# Substitutions in a minibinder against CD209 antigen-like protein E

The target is CD209 antigen-like protein E from Ovalentaria, possibly a single domain of it.

Target sequence: CDFFLFLELLCPTHWRYFKTKCYFVSTVKKNWTESRRACISEGADLVIINNHEEQSFVHGMLHKDQNAWIGLTDSLTEGVWMWVDKTPVTKSYWLPGQPNNYRGQDCGEMVQTDSGGKWNDDGCFSQQLWICEK

Starting binder: SPSPSRAAVREKFRKLDEAEDEYLAALEANGEDGSSDPNREAFREYMRKVDRIIAEFVAEQLSQ

All structures and binding outcomes here are computed predictions, not experimental measurements.

## 1. N39Q

With N39Q, the binder likely ranks above the starting design. In helix 2, Asn39 only grazes the target's Ser56, whereas Gln39 hydrogen-bonds to the backbone of target Ser115. The extra methylene plausibly brings the amide within reach. This variant becomes the template, the design that receives further substitutions.

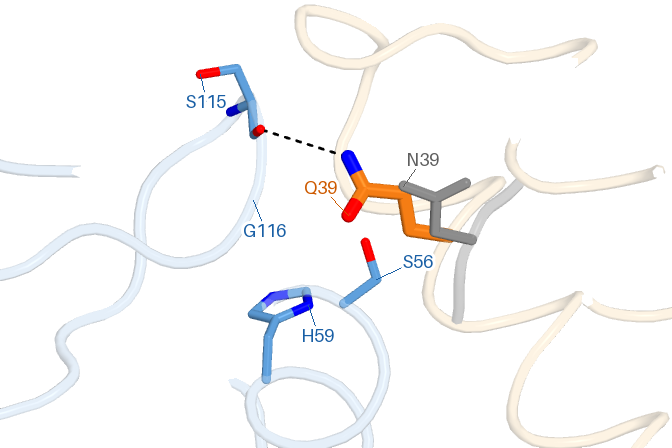
N39Q is shown near target Ser56, His59, Ser115 and Gly116, with the old side chain gray, the new one orange and target residues blue. Dashes in these pictures mark polar contacts in a single prediction; the text follows the consensus of the predictions, so the two can differ.

## 2. Q39H and F57I

For Q39H with F57I, the binding prediction is strongly unfavorable. The variant cannot be placed reliably on the target, and the template stays. Helix 2 gives up both the amide that bonds to target Ser115 and the ring that rests against target Phe3 and Phe6; either loss could be responsible.

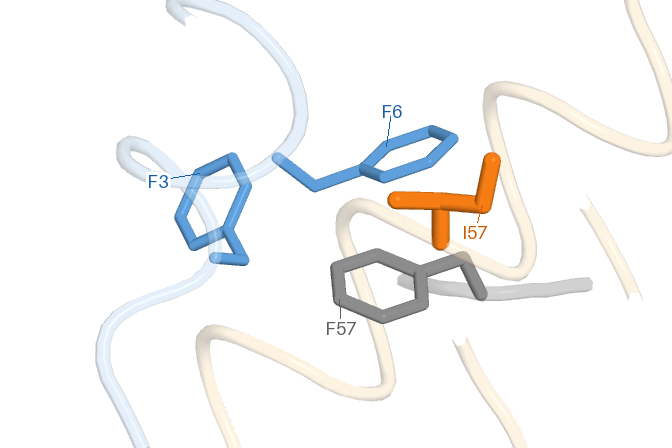
F57I, laid onto the template's pose, is shown with target Phe3 and Phe6.

## 3. L24V

Introduced into the template, L24V produces a predicted gain in binding and is carried forward. In helix 1, Leu24 touches the target's Phe18 and Glu53, while Val24 touches only Glu53. The smaller side chain may fit more easily, but the contacts do not explain the gain.

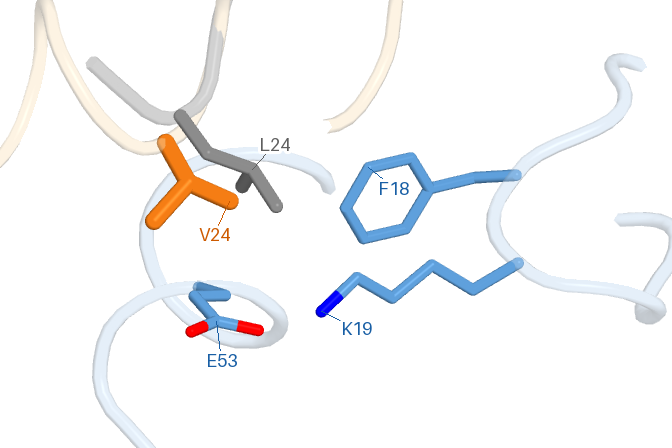
L24V is shown with target Phe18, Lys19 and Glu53.

## 4. F13L and L27K

F13L and L27K modify helix 1, and predicted affinity falls sharply. No dependable binding arrangement emerges, so neither is kept. In the template, Phe13 lies against target Phe6 and Leu9, and Leu27 against target Glu53 and Ser56. Shrinking the first or charging the second could disrupt this packing.

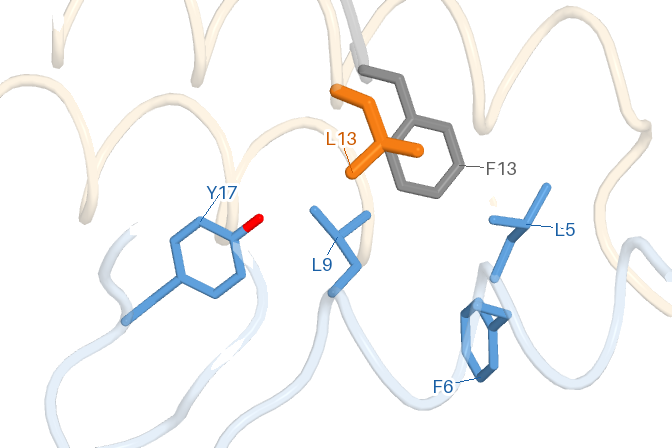
F13L is shown with target Leu5, Phe6, Leu9 and Tyr17.

## 5. V24L and G31K

Consider V24L with G31K, a pair that tends to worsen modelled binding. Leu24, like valine, touches target Glu53. In the loop between the helices, Gly31 brushes target His52, but Lys31 finds no lasting partner. Binder Glu32 loses target His52 and Lys91, and binder Tyr23 loses a hydrogen bond to the target's Phe57 backbone. The decline agrees with the earlier preference for valine, though replacing a flexible glycine may also contribute. The template stays.

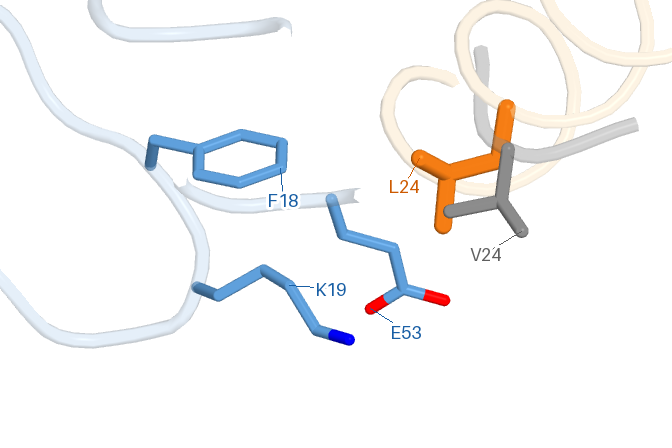
V24L is shown with target Phe18, Lys19 and Glu53.

## 6. E32H and D51W

With E32H and D51W, the binder likely ranks far below the template. Its placement becomes uncertain, and both are dropped. E32H removes the loop carboxylate that pairs with target Lys91 and adjoins target His52. Asp51 in helix 2 has no stable contact in this template, but pairs with target Arg16 in the starting design, so a bulky tryptophan may also fit poorly.

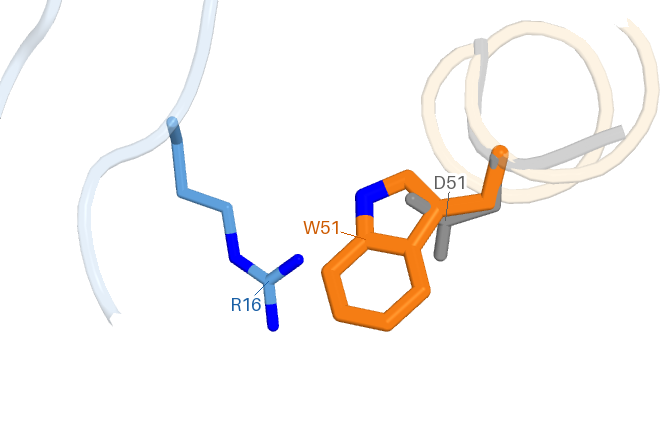
D51W, laid onto the template's pose, is shown with target Arg16.

## 7. S3M and L16R

For S3M with L16R, the binding prediction is favorable, and both enter the template. In the N-terminal loop, Met3 reaches target Cys1, where serine had no consistent contact. In helix 1, Leu16 only skims target Phe6 and Tyr17, while Arg16 lies against Tyr17. Binder Arg6 also gains a hydrogen bond to target Asp2, and binder Ser36 engages target His59 and Asp114. Longer reach may help at either position.

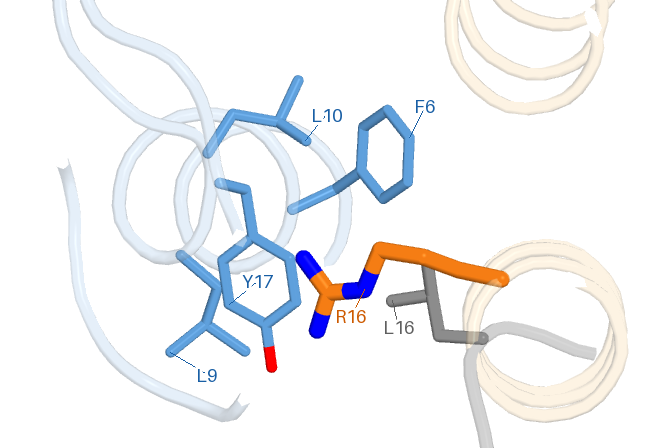
L16R is shown with target Phe6, Leu9, Leu10 and Tyr17.

## 8. K12L and N30I

Introduced together into helix 1, K12L and N30I produce a predicted gain in binding and are retained. Lys12 touches target Phe6, and Leu12 adds target Leu10, while position 30 makes no lasting contact in either form. Binder Met3 and Phe13 gain target Phe6 and Leu10, respectively, and binder Ser1 bonds to the target's Phe3 backbone, although binder Arg6 loses target Asp2. Better hydrophobic packing is a plausible cause, but K12L is not tested alone.

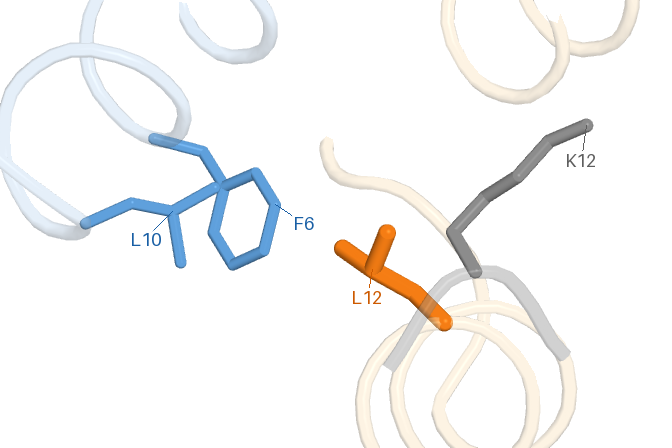
K12L is shown with target Phe6 and Leu10.

## 9. S1L and A29R

S1L and A29R modify the binder, and its predicted affinity holds roughly steady. Leu1 keeps the backbone hydrogen bonds to target Asp2 and Phe3 and adds contact with target Phe3 and Phe4. Position 29 in helix 1 remains unengaged. Target Leu7 trades binder Val58 for binder Phe57, and binder Leu62 loses target Phe3, so gains and losses may cancel. Neither substitution is kept.

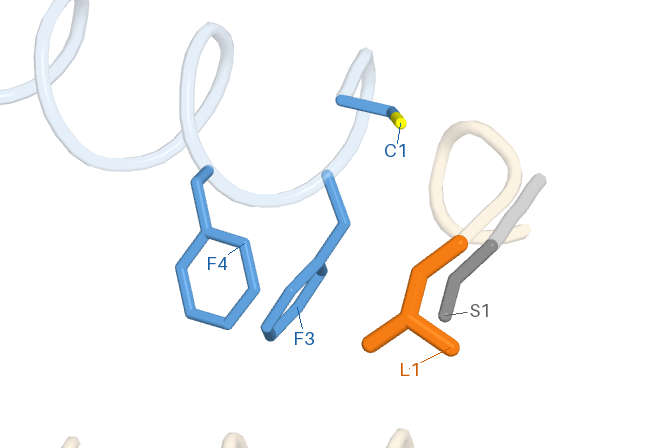
S1L is shown with target Cys1, Phe3 and Phe4.

## 10. S1L and V9I

Consider S1L with V9I, which tends to leave modelled binding unchanged. Leu1 again meets target Phe3, while binder Leu62 loses it, and the terminal backbone bond to target Asp2 disappears. In helix 1, Ile9 touches target Phe6 as valine does. Contacts seem to be exchanged without net benefit, and the template stays.

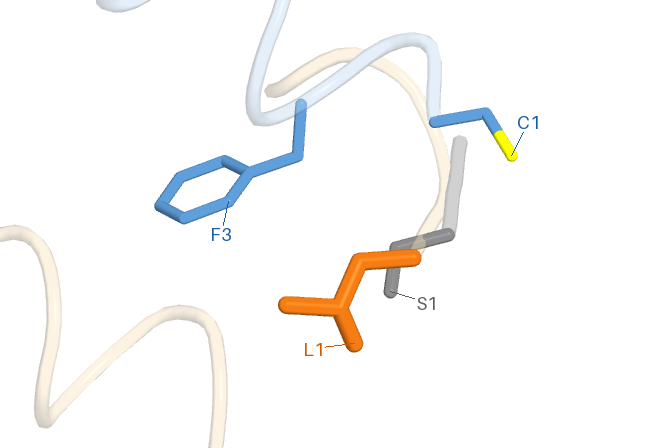
S1L is shown with target Cys1 and Phe3.

## 11. L12I and Y46K

With L12I and Y46K, the binder likely ranks far below the template. No reliable complex is modelled, and both are dropped. Tyr46 in helix 2 hydrogen-bonds to the target's Tyr17 backbone and nestles against target Phe18 and Phe57, a dual role lysine would struggle to fill. Isoleucine's branching at position 12 could also disturb contact with target Phe6 and Leu10.

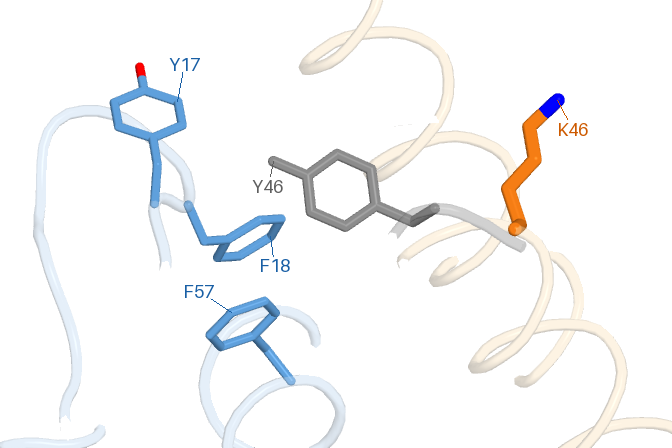
Y46K, laid onto the template's pose, is shown with target Tyr17, Phe18 and Phe57.

## 12. S35P

For S35P, the binding prediction is essentially neutral, and the template stays. Both loop residues only graze target Asp114 and Ser115. Binder Asp33 gains a salt bridge to target Lys118, and binder Ser36 swaps its bond to target His59 for bonds to the Thr113 and Asp114 backbone. Binder Ser1 loses its bond to target Phe3. These shifts appear to balance.

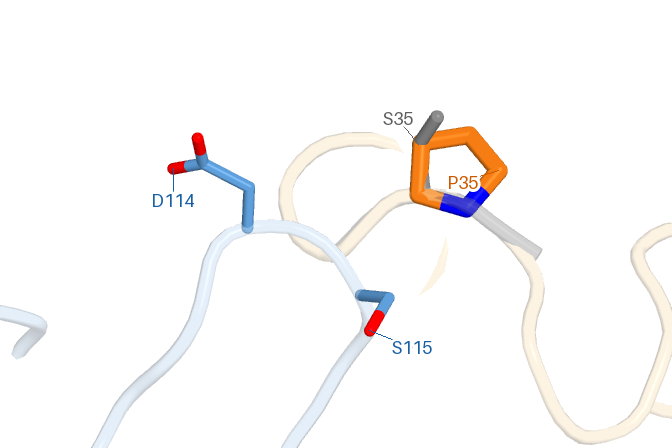
S35P is shown with target Asp114 and Ser115.

## 13. V9Y

Introduced into the template, V9Y produces a predicted loss in binding and is not kept. Tyr9 still touches target Phe6, but binder Met3 and Pro4 lose that residue, and binder Ser1 loses its bond to target Phe3. Binder Met3 and Phe13 pick up target Cys1 and Leu9, respectively. The large ring may crowd the binder's N-terminal loop out of position.

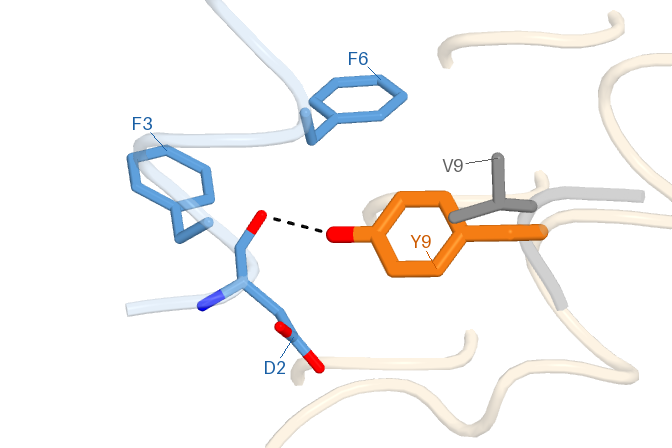
V9Y is shown with target Asp2, Phe3 and Phe6.

## 14. E32D and Q39F

E32D and Q39F modify the binder, and its predicted affinity falls. The shorter Asp32 loses the salt bridge to target Lys91 and hardly reaches target His52. Phe39 cannot reproduce glutamine's hydrogen bonds to target Ser56 and Ser115. Binder Ser36 also loses target His59 and Asp114, and binder Glu20 loses target Phe18. Both substitutions plausibly weaken the polar contacts, and neither is kept.

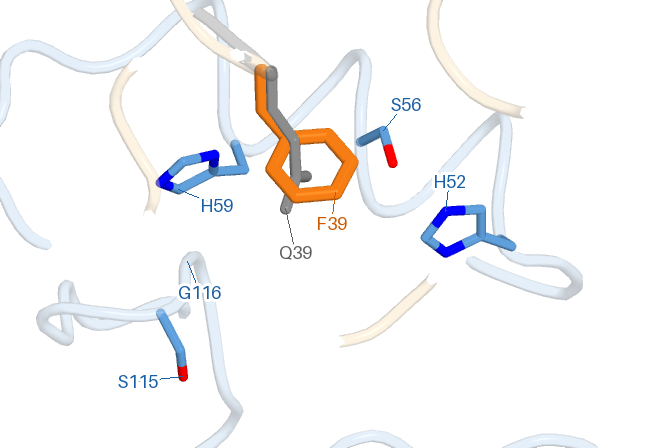
Q39F is shown with target His52, Ser56, His59, Ser115 and Gly116.

## 15. V9I

Consider V9I alone, which tends to leave modelled binding as it is. Isoleucine preserves valine's contact with target Phe6, suggesting room for an extra methyl group, though not for tyrosine's ring. The template keeps valine.

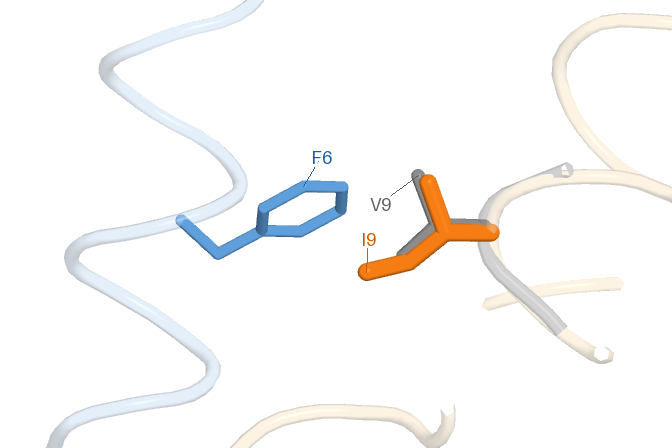
V9I is shown with target Phe6.

## 16. Y23R

With Y23R, the binder likely ranks far below the template. The variant has no trustworthy placement and is dropped. Tyr23 in helix 1 sits against target Phe18 and Phe57, and this lone substitution suggests that a flexible, charged side chain cannot replace that aromatic packing.

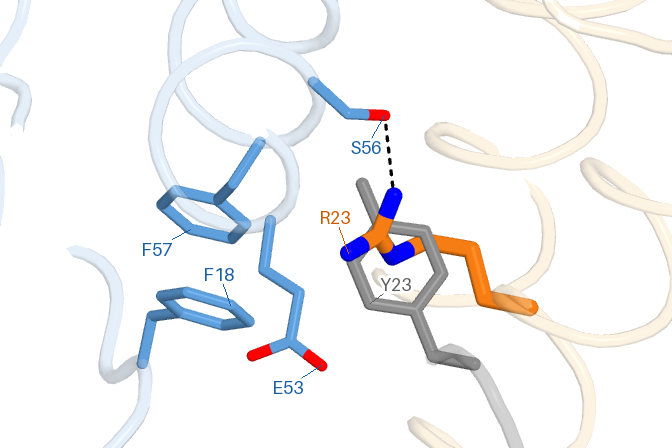
Y23R is shown with target Phe18, Glu53, Ser56 and Phe57.

## 17. P38E

For P38E, the binding prediction is about unchanged, and the template stays. Neither residue at this helix 2 position engages the target, which probably explains the tolerance. Binder Val58 and Leu62 lose target Leu7 and Phe3, respectively, at no evident cost.

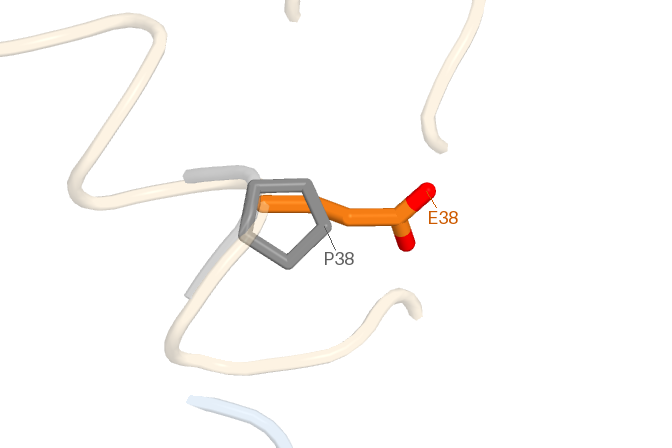
P38E is shown with no target residue close enough to draw.

## 18. M3K and L62E

Introduced into the template, M3K and L62E produce a predicted loss in binding and are not kept. Met3 touches target Asp2 and Phe6, and Leu62 in helix 2 touches target Phe3, but neither replacement holds a contact. Binder Ser1 and Val58 also lose target Phe3 and Leu7, respectively. Charged side chains probably suit this largely hydrophobic patch poorly.

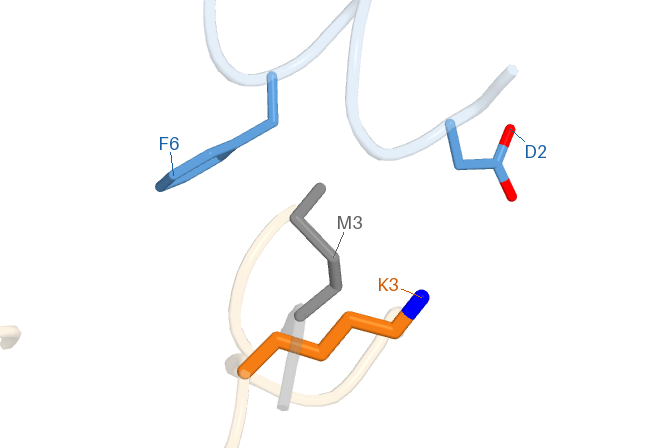
M3K is shown with target Asp2 and Phe6.

## Final design

The best design is variant 8, which carries S3M, K12L, L16R, L24V, N30I and N39Q. It is predicted to bind far better than the starting design, with a confidently modelled interface.

Final binder: SPMPSRAAVRELFRKRDEAEDEYVAALEAIGEDGSSDPQREAFREYMRKVDRIIAEFVAEQLSQ

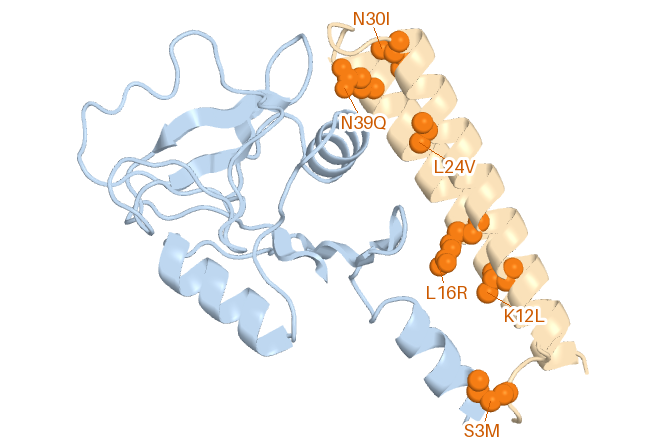
The final complex shows the target in pale blue and the binder in pale orange, with side chains that differ from the start as orange spheres.

## What the predictions favor

The predictions favor aromatic packing around the target's Phe18 and Phe57, supplied by binder Tyr23, Phe43 and Tyr46. Tyr23 has the most direct support, while Phe43 is never varied. Nearby, binder position 24 does better with valine than leucine, and binder Arg16 lies against target Tyr17 and hydrogen-bonds to it.

The target's Phe3, Phe6, Leu7 and Leu10 appear to want nonpolar partners, provided by binder Met3, Leu12, Phe13, Phe57 and Val58, with valine or isoleucine at position 9. Polar contacts appear to need sufficient reach: binder Gln39 extends to target Ser56 and Ser115, and binder Glu32 to target Lys91. Binder Arg40, also never varied, hydrogen-bonds to target His59 and Gln112.

The clearest things to avoid in the binder are arginine at 23 and tyrosine at 9. Paired substitutions argue less directly against removing the rings at 13, 46 and 57, changing Glu32, placing a ring at 39, or adding charge at 3 and 62. The substitutions tried at 1, 29, 35 and 38 bring no predicted advantage.